# Designing a minibinder against TagO

The site on TagO, a bacterial protein associated with type VI secretion, posed a problem of mixed chemistry. Its hydrophobic side chains lay among arginines and polar loop residues, so a binder had to cover nonpolar surface while leaving charges and hydrogen-bonding groups with partners or water.

Target sequence: MAKSGIIALAAAALLGSNTIGAAQDETRAALGRCAAIAADADRLKCFDQLARPVPPASGSAPIWEVQTEISPVDDSRIVNVTQKPVEPWGEQRVALTIRCFEGQTSLSVSRDSLLAVGRTAKVIVRIDRQPATEGQWTIATTSQEAILPENAIGFLRALPSTGRLFIRVEGVRNLRFEGTFRLEGVNEIRRTVGEACRWPPPSASRPPAGR

Starting binder, 74 residues: MLSEEDLKDIDALIEALVRFFNQHYKGGFKGKLPPEDEEFIRKMVREFLGDDEYSEKIYKYVKKEVVKRLKELQ

Folding the sequences together gives this model.
């Protein structure tokens, strides 16, 4: 069963382990999580996000939001691909961005607030049901974004075409933020970004190069 | 009361906040944080420390240092 149409209606409840009756259960769980937030302003934002209507131009919002531009500097394609996490918890969640900019492919997670305090942070990644891995990701100068430091092309090519991607950024002290993302549609994302960024062929004998 | 490790961690938080606000204001800091930005720092100190006993005192120190260092960047 495709999860695309239900996801838009349940942007706050994108957990798809049980699709029949899942929207009511996910909505009830999301309401409970919002109600547990102590700060009034944050709780209101949480409930407002649950109540926001789905735009009518899309009976089901796409999982991946794609924006394409042309660089005024060198006419290269700029591609930004984003996904909000399936979990409805507001400021404690990260969003996923895949970007092509001036021939450079990157993958990162970010939030609207401080994400981490150092120059790097430990990031835990779990692709669907594979064992979790960890690494040190680069923290952007704004401290709002954690960037996969190398081989974004290889990482993206290794993603399965369905399932989930979990990413958690573990900062200093109690700073911990995470998101779970859906992989449906990632084949088209790889094609779009790969064309814009001129990815080398997926041959094992040819590493990503030419930068 | 605060260990050397605590002071190092707090300084790292101050530096991260200064970078965050400097980008947010695009280098045009007017010398005073608006109330919403002060509350943002208070929330970040609570998230960072996870301990309400010290968070207000540390918040006041962190806010003072953030303002000071933003002024120095002008």
């Amino acid at each position: 069963m495709a999860k695309s149409g239900i996801i838009a209606l349940a942007a706050a409840a994108l957990l798809g382990s049980n699709t029949i009756g899942a929207a009511q259960d996910e909505t009830r769980a999301a309401l409970g999580r919002c109600a547990a937030i102590a700060a009034d302003a944050d709780r209101l934002k949480c409930f407002d996000q649950l109540a926001r209507p789905v735009p009518p131009a899309s009976g089901s919002a796409p999982i991946w939001e794609v924006q394409t531009e042309i660089s005024p500097v060198d006419d290269s394609r700029i591609v930004n691909v984003t996904q909000k996490p399936v979990e409805p918890w507001g400021e404690q969640r990260v969003a996923l961005t895949i970007r092509c900019f001036e021939g450079q492919t990157s993958l990162s997670v970010s939030r609207d607030s401080l994400l981490a305090v150092g120059r790097t942070a430990k990031v835990i990644v779990r692709i669907d049901r594979q064992p979790a891995t960890e690494g040190q990701w680069t923290i952007a100068t704004t401290s709002q974004e954690a960037i996969l430091p190398e081989n974004a092309i290889g990482f993206l090519r290794a993603l399965p075409s369905t399932g989930r991607l979990f990413i958690r950024v573990e900062g200093v002290r109690n700073l911990r933020f995470e998101g779970t993302f859906r992989l449906e549609g990632v084949n088209e994302i790889r094609r779009t970004v790969g064309e814009a960024c001129r990815w080398p062929p997926p041959s094992a004998s040819r590493p990503p190069a030419g930068r | 009361m605060l260990s050397e490790e605590d002071l190092k961690d707090i300084d790292a938080l101050i530096e991260a906040l200064v970078r965050f606000f400097n980008q947010h204001y695009k280098g045009g800091f007017k010398g005073k944080l608006p109330p919403e930005d002060e509350e943002f720092i208070r929330k970040m100190v609570r998230e960072f420390l996870g301990d309400d006993e010290y968070s207000e005192k540390i918040y006041k120190y962190v806010k003072k240092e953030v303002v000071k260092r933003l002024k120095e960047l002008q």

All structures and changes in binding described here were computed, and none was measured.

Binder helix 1 began with D6 and D9 forming salt bridges to target R173, then ran past target V117 toward the T141–Q144 loop. Helix 2 lay against target S113, L114 and the V172–L175 stretch. All substitutions were in the binder, and each step was compared with the running best, initially the starting design.

## The helices over target L114 and V117

The opening step changed G to K at position 28, M to Q at 44 and F to M at 48, and was predicted to improve binding greatly. Q44 kept the old contact with target L114, and its amide added a hydrogen bond to S113. M48 still lay against target R173 and L175, losing V172 but adding a backbone-to-backbone hydrogen bond with N174. Binder L17 and F20 also settled onto L114, while loop position 28 had no lasting target contact. No substitution could be credited alone, and all three entered the running best.

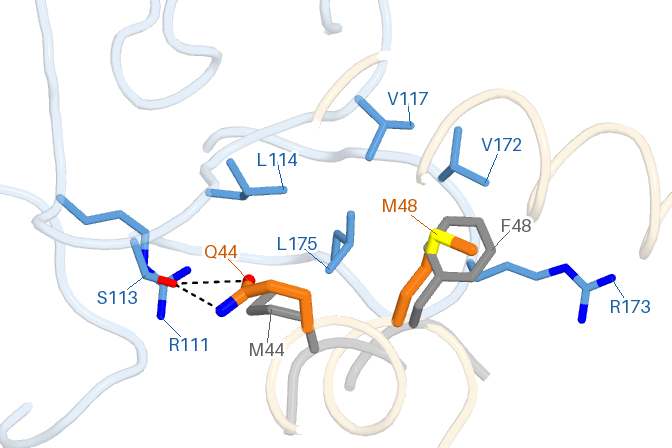
F to M at 48 and M to Q at 44, with old side chains gray, new ones orange and target residues, including S113, L114 and R173, blue. In every panel, a dashed line is a polar contact in that particular model; the description keeps to bonds found in a majority of the models.

With L to I at position 17, F to L at 40 and E to A at 47, predicted affinity decreased sharply. L17 and F40 had both touched target L114, and E47 had formed a salt bridge with R111. Alanine could not make that bridge, but the variant had no reliable placement on the target, so the cause remained uncertain.

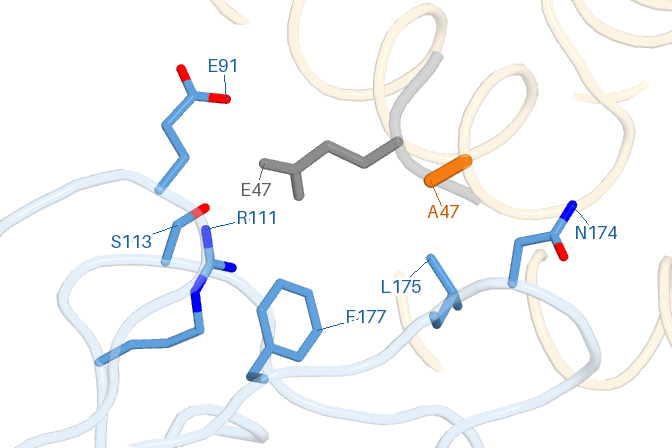
E to A at 47, near target E91, R111 and F177.

A to L at position 12, on helix 1, made the modelled interaction stronger. Both residues touched target V117, but leucine probably covered more of its nonpolar surface, and binder M48 now reached V117 too. L12 was carried forward.

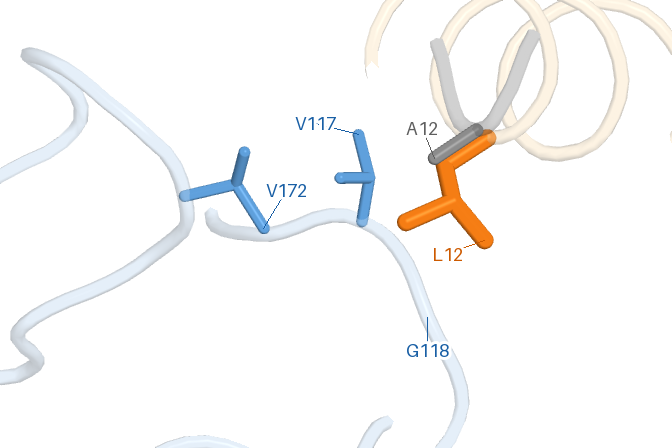
A to L at 12, beside target V117, G118 and V172.

Combining F to S at position 20, E to H at 47 and M to K at 48 was computed to be highly unfavorable. No dependable bound structure emerged. The step removed a ring from target L114 and Q144, took away the acid paired with R111, and put a positive charge where methionine had met V117 and L175. Any of these could have contributed.

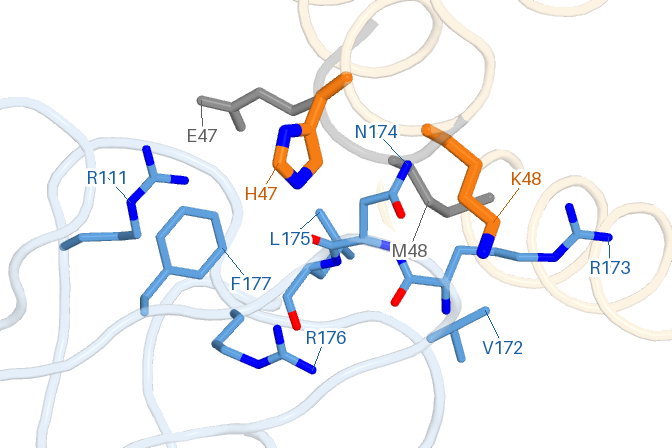
E to H at 47 and M to K at 48, overlaid on the earlier pose near target R111, R173 and L175.

The modelled interaction got much weaker with L to M at position 13, A to Y at 16 and Q to F at 44. L13 and A16 had rested on target V117, and Q44 had hydrogen-bonded to S113. The new rings may have crowded the interface, although the variant's position was too uncertain to tell.

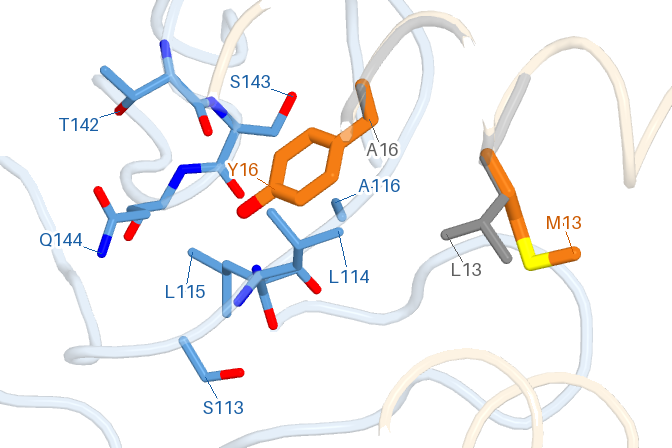
A to Y at 16 and L to M at 13, overlaid on the earlier pose near target L114, A116 and S143.

## The end of helix 2 at target R173

L to S at position 49 was predicted to impair binding severely. Leucine had lain against target R173, which serine only grazed. Neighboring M48 also lost its contacts with V117 and L175 and its backbone-to-backbone bond with N174. Arginine has a hydrocarbon stem, and a bulky residue against it probably steadied this end of the helix.

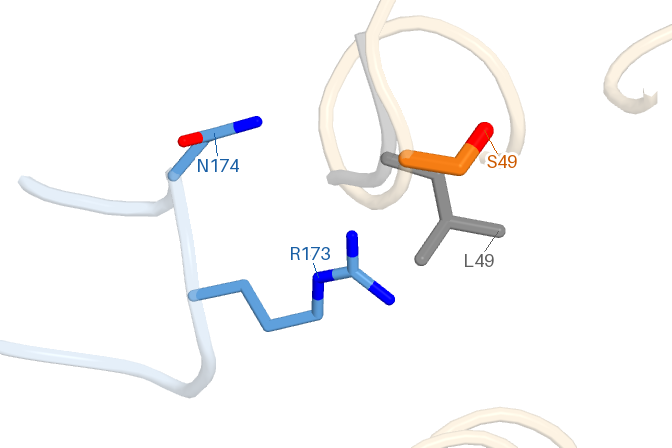
L to S at 49, beside target R173 and N174.

L to F at position 49 left predicted affinity essentially unchanged. The ring kept the contact with target R173, although binder L13 and M48 lost touch with V117. Either large hydrophobic residue seemed adequate, and the running best kept leucine at this step.

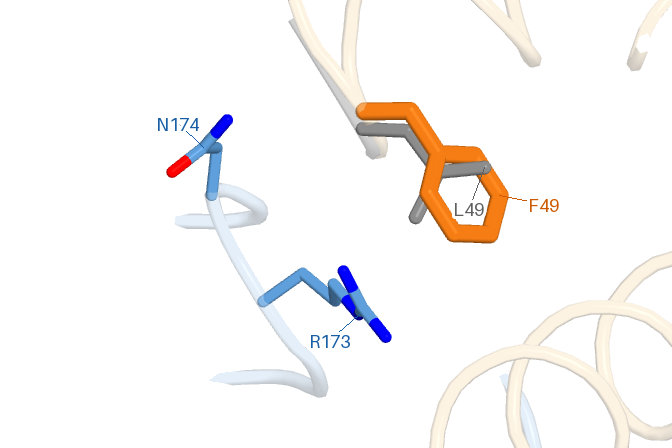
L to F at 49 near target R173 and N174, with the old binder overlaid on the new pose.

Predicted affinity increased with Q to V at position 23, L to F at 49 and Y to R at 61. V23 touched target T142 as glutamine had, perhaps suiting the threonine methyl group better. F49 stayed on R173, position 61 on helix 3 made no persistent target contact, and binder Q44 lost its bond to S113. Since F49 alone had been neutral, the gain probably involved the other substitutions or the combination, though the contacts did not explain it. All three joined the running best.

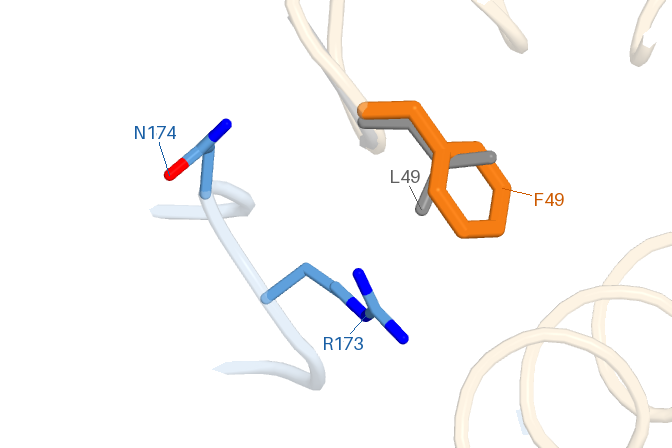
L to F at 49 beside target R173 and N174, with the old binder superimposed on the new pose.

## Target L114 and the neighboring hydrophobic surface

L to W at position 17 was computed to be strongly unfavorable. Leucine had nestled against target L114, whereas the tryptophan variant could not be placed with confidence. The indole was probably too large for the space.

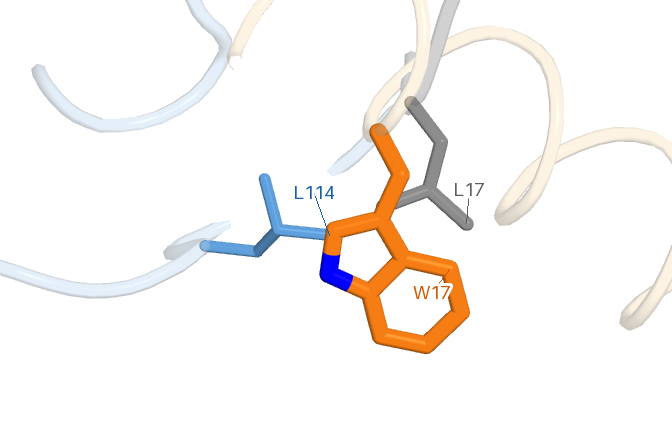
L to W at 17, next to target L114.

Changing L to Q at position 17, K to T at 28 and E to N at 47 lowered predicted affinity steeply. The binder shifted, and Q17 no longer held target L114. N47 touched L114 in place of the old R111 salt bridge and F177 contact, while position 28 remained uninvolved. Binder F20 also left L114, and V23 left T142. Lost hydrophobic cover and lost charge pairing were both plausible causes.

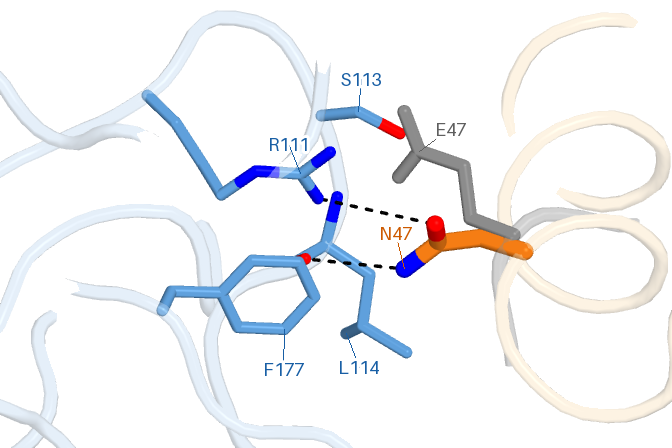
E to N at 47 among target R111, L114 and F177, with the old binder overlaid on the new pose.

M to L at position 48 made no appreciable difference to the modelled interaction. Leucine kept the contacts with target V172, R173 and L175 but missed V117, and its backbone hydrogen bond went to R173 instead of N174. Nonpolar bulk seemed to matter more than the exact backbone partner. The running best retained M48.

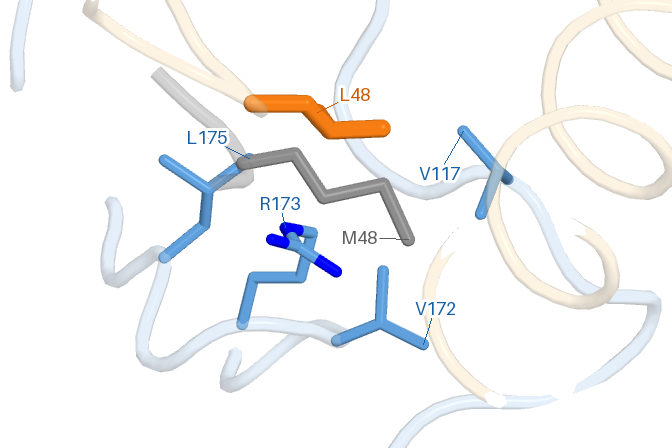
M to L at 48, among target V117, V172, R173 and L175.

## Helix 1 along the target's T141–Q144 loop

F to W at position 20, H to E at 24 and E to S at 47 were together predicted to impair binding greatly. F20 had spanned target L114 and Q144, E47 had paired with R111, and H24 had made no regular target contact. The larger ring or the missing acid might have been responsible, but no trustworthy complex was available to distinguish them.

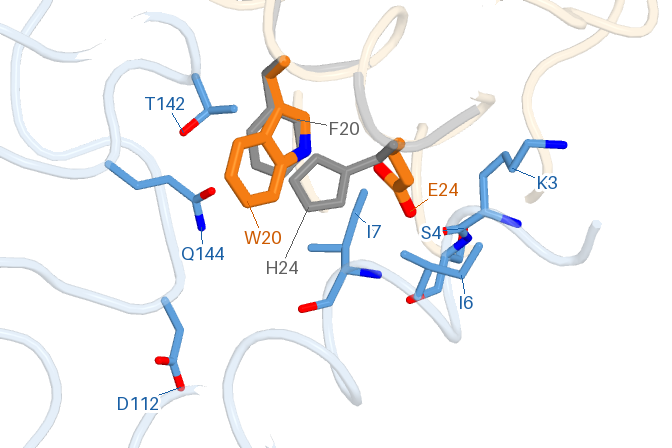
F to W at 20 and H to E at 24, overlaid on the earlier pose near target D112, T142 and Q144.

F to I at position 20, on its own, made the modelled interaction far weaker. Isoleucine touched target T142 instead of L114 and Q144, while binder L17 lost L114 and V23 lost T142. Hydrophobicity was apparently not enough, and the reach and flat shape of the phenyl ring probably mattered.

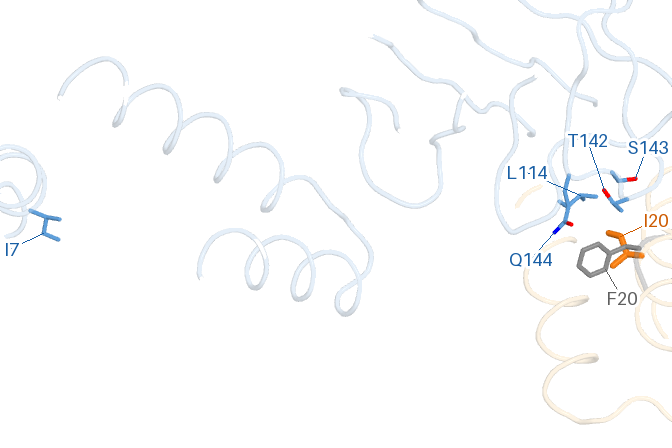
F to I at 20, near target L114, T142 and Q144.

A to K at position 16 brought a large decrease in predicted affinity. Alanine had simply rested on target V117, while lysine added hydrogen bonds to S143 and the backbone of V117 and G118. However, the binder shifted, R19 lost its bonds to target T141 and S143, and D9 left V172. The long side chain seemed to make its contacts at the expense of the overall fit.

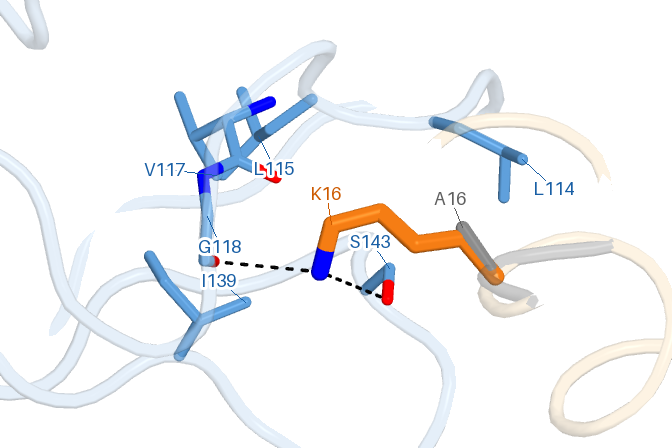
A to K at 16 near target V117, G118 and S143, with the old binder overlaid on the new pose.

## The patch around target V172 and L175

M to Q at position 48 was computed to be unfavorable. Glutamine still touched target L175 and, like leucine, made a backbone hydrogen bond to R173, but it no longer packed against V117, V172 or R173. Since leucine had been tolerated, the likely cost was a polar amide on a largely nonpolar patch. M48 stayed.

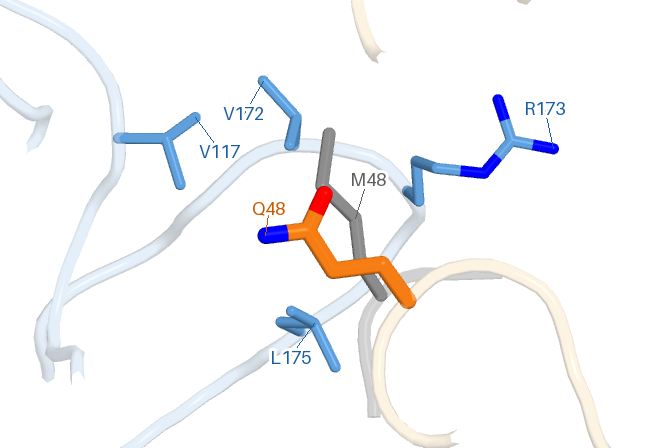
M to Q at 48, among target V117, V172, R173 and L175.

## What TagO asked of a binder

The best design overall carried L12, V23, K28, Q44, M48, F49 and R61. Its predicted binding was far stronger than that of the starting design, and its interface was modelled with confidence.

Final sequence: MLSEEDLKDIDLLIEALVRFFNVHYKGKFKGKLPPEDEEFIRKQVREMFGDDEYSEKIYKRVKKEVVKRLKELQ

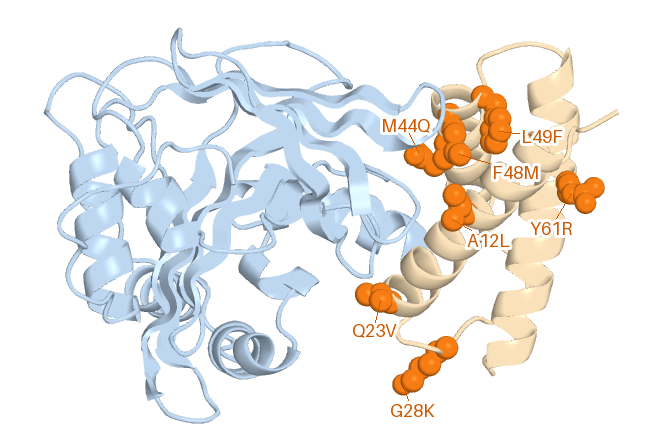
The final complex, with the target pale blue, the binder pale orange and side chains that differ from the start as orange spheres.

The predictions favored closely fitted hydrophobic cover of target L114 and V117, with binder L17 and F20 on the former and L12 and a small A16 on the latter. They favored methionine or leucine at position 48 against target V172, R173 and L175, and leucine or phenylalanine at 49 against R173.

Polar contacts surrounded this core: binder D6 and D9 with target R173, R19 with T141 and S143, K43 with E91, and E47 with R111. None was tested in isolation. Every variant replacing E47 had much weaker predicted binding, but each carried other substitutions too.

The predictions argued against tryptophan at binder position 17, isoleucine at 20, lysine at 16, glutamine at 48 and serine at 49, and against adding hydrogen bonds at the cost of displacing the helices.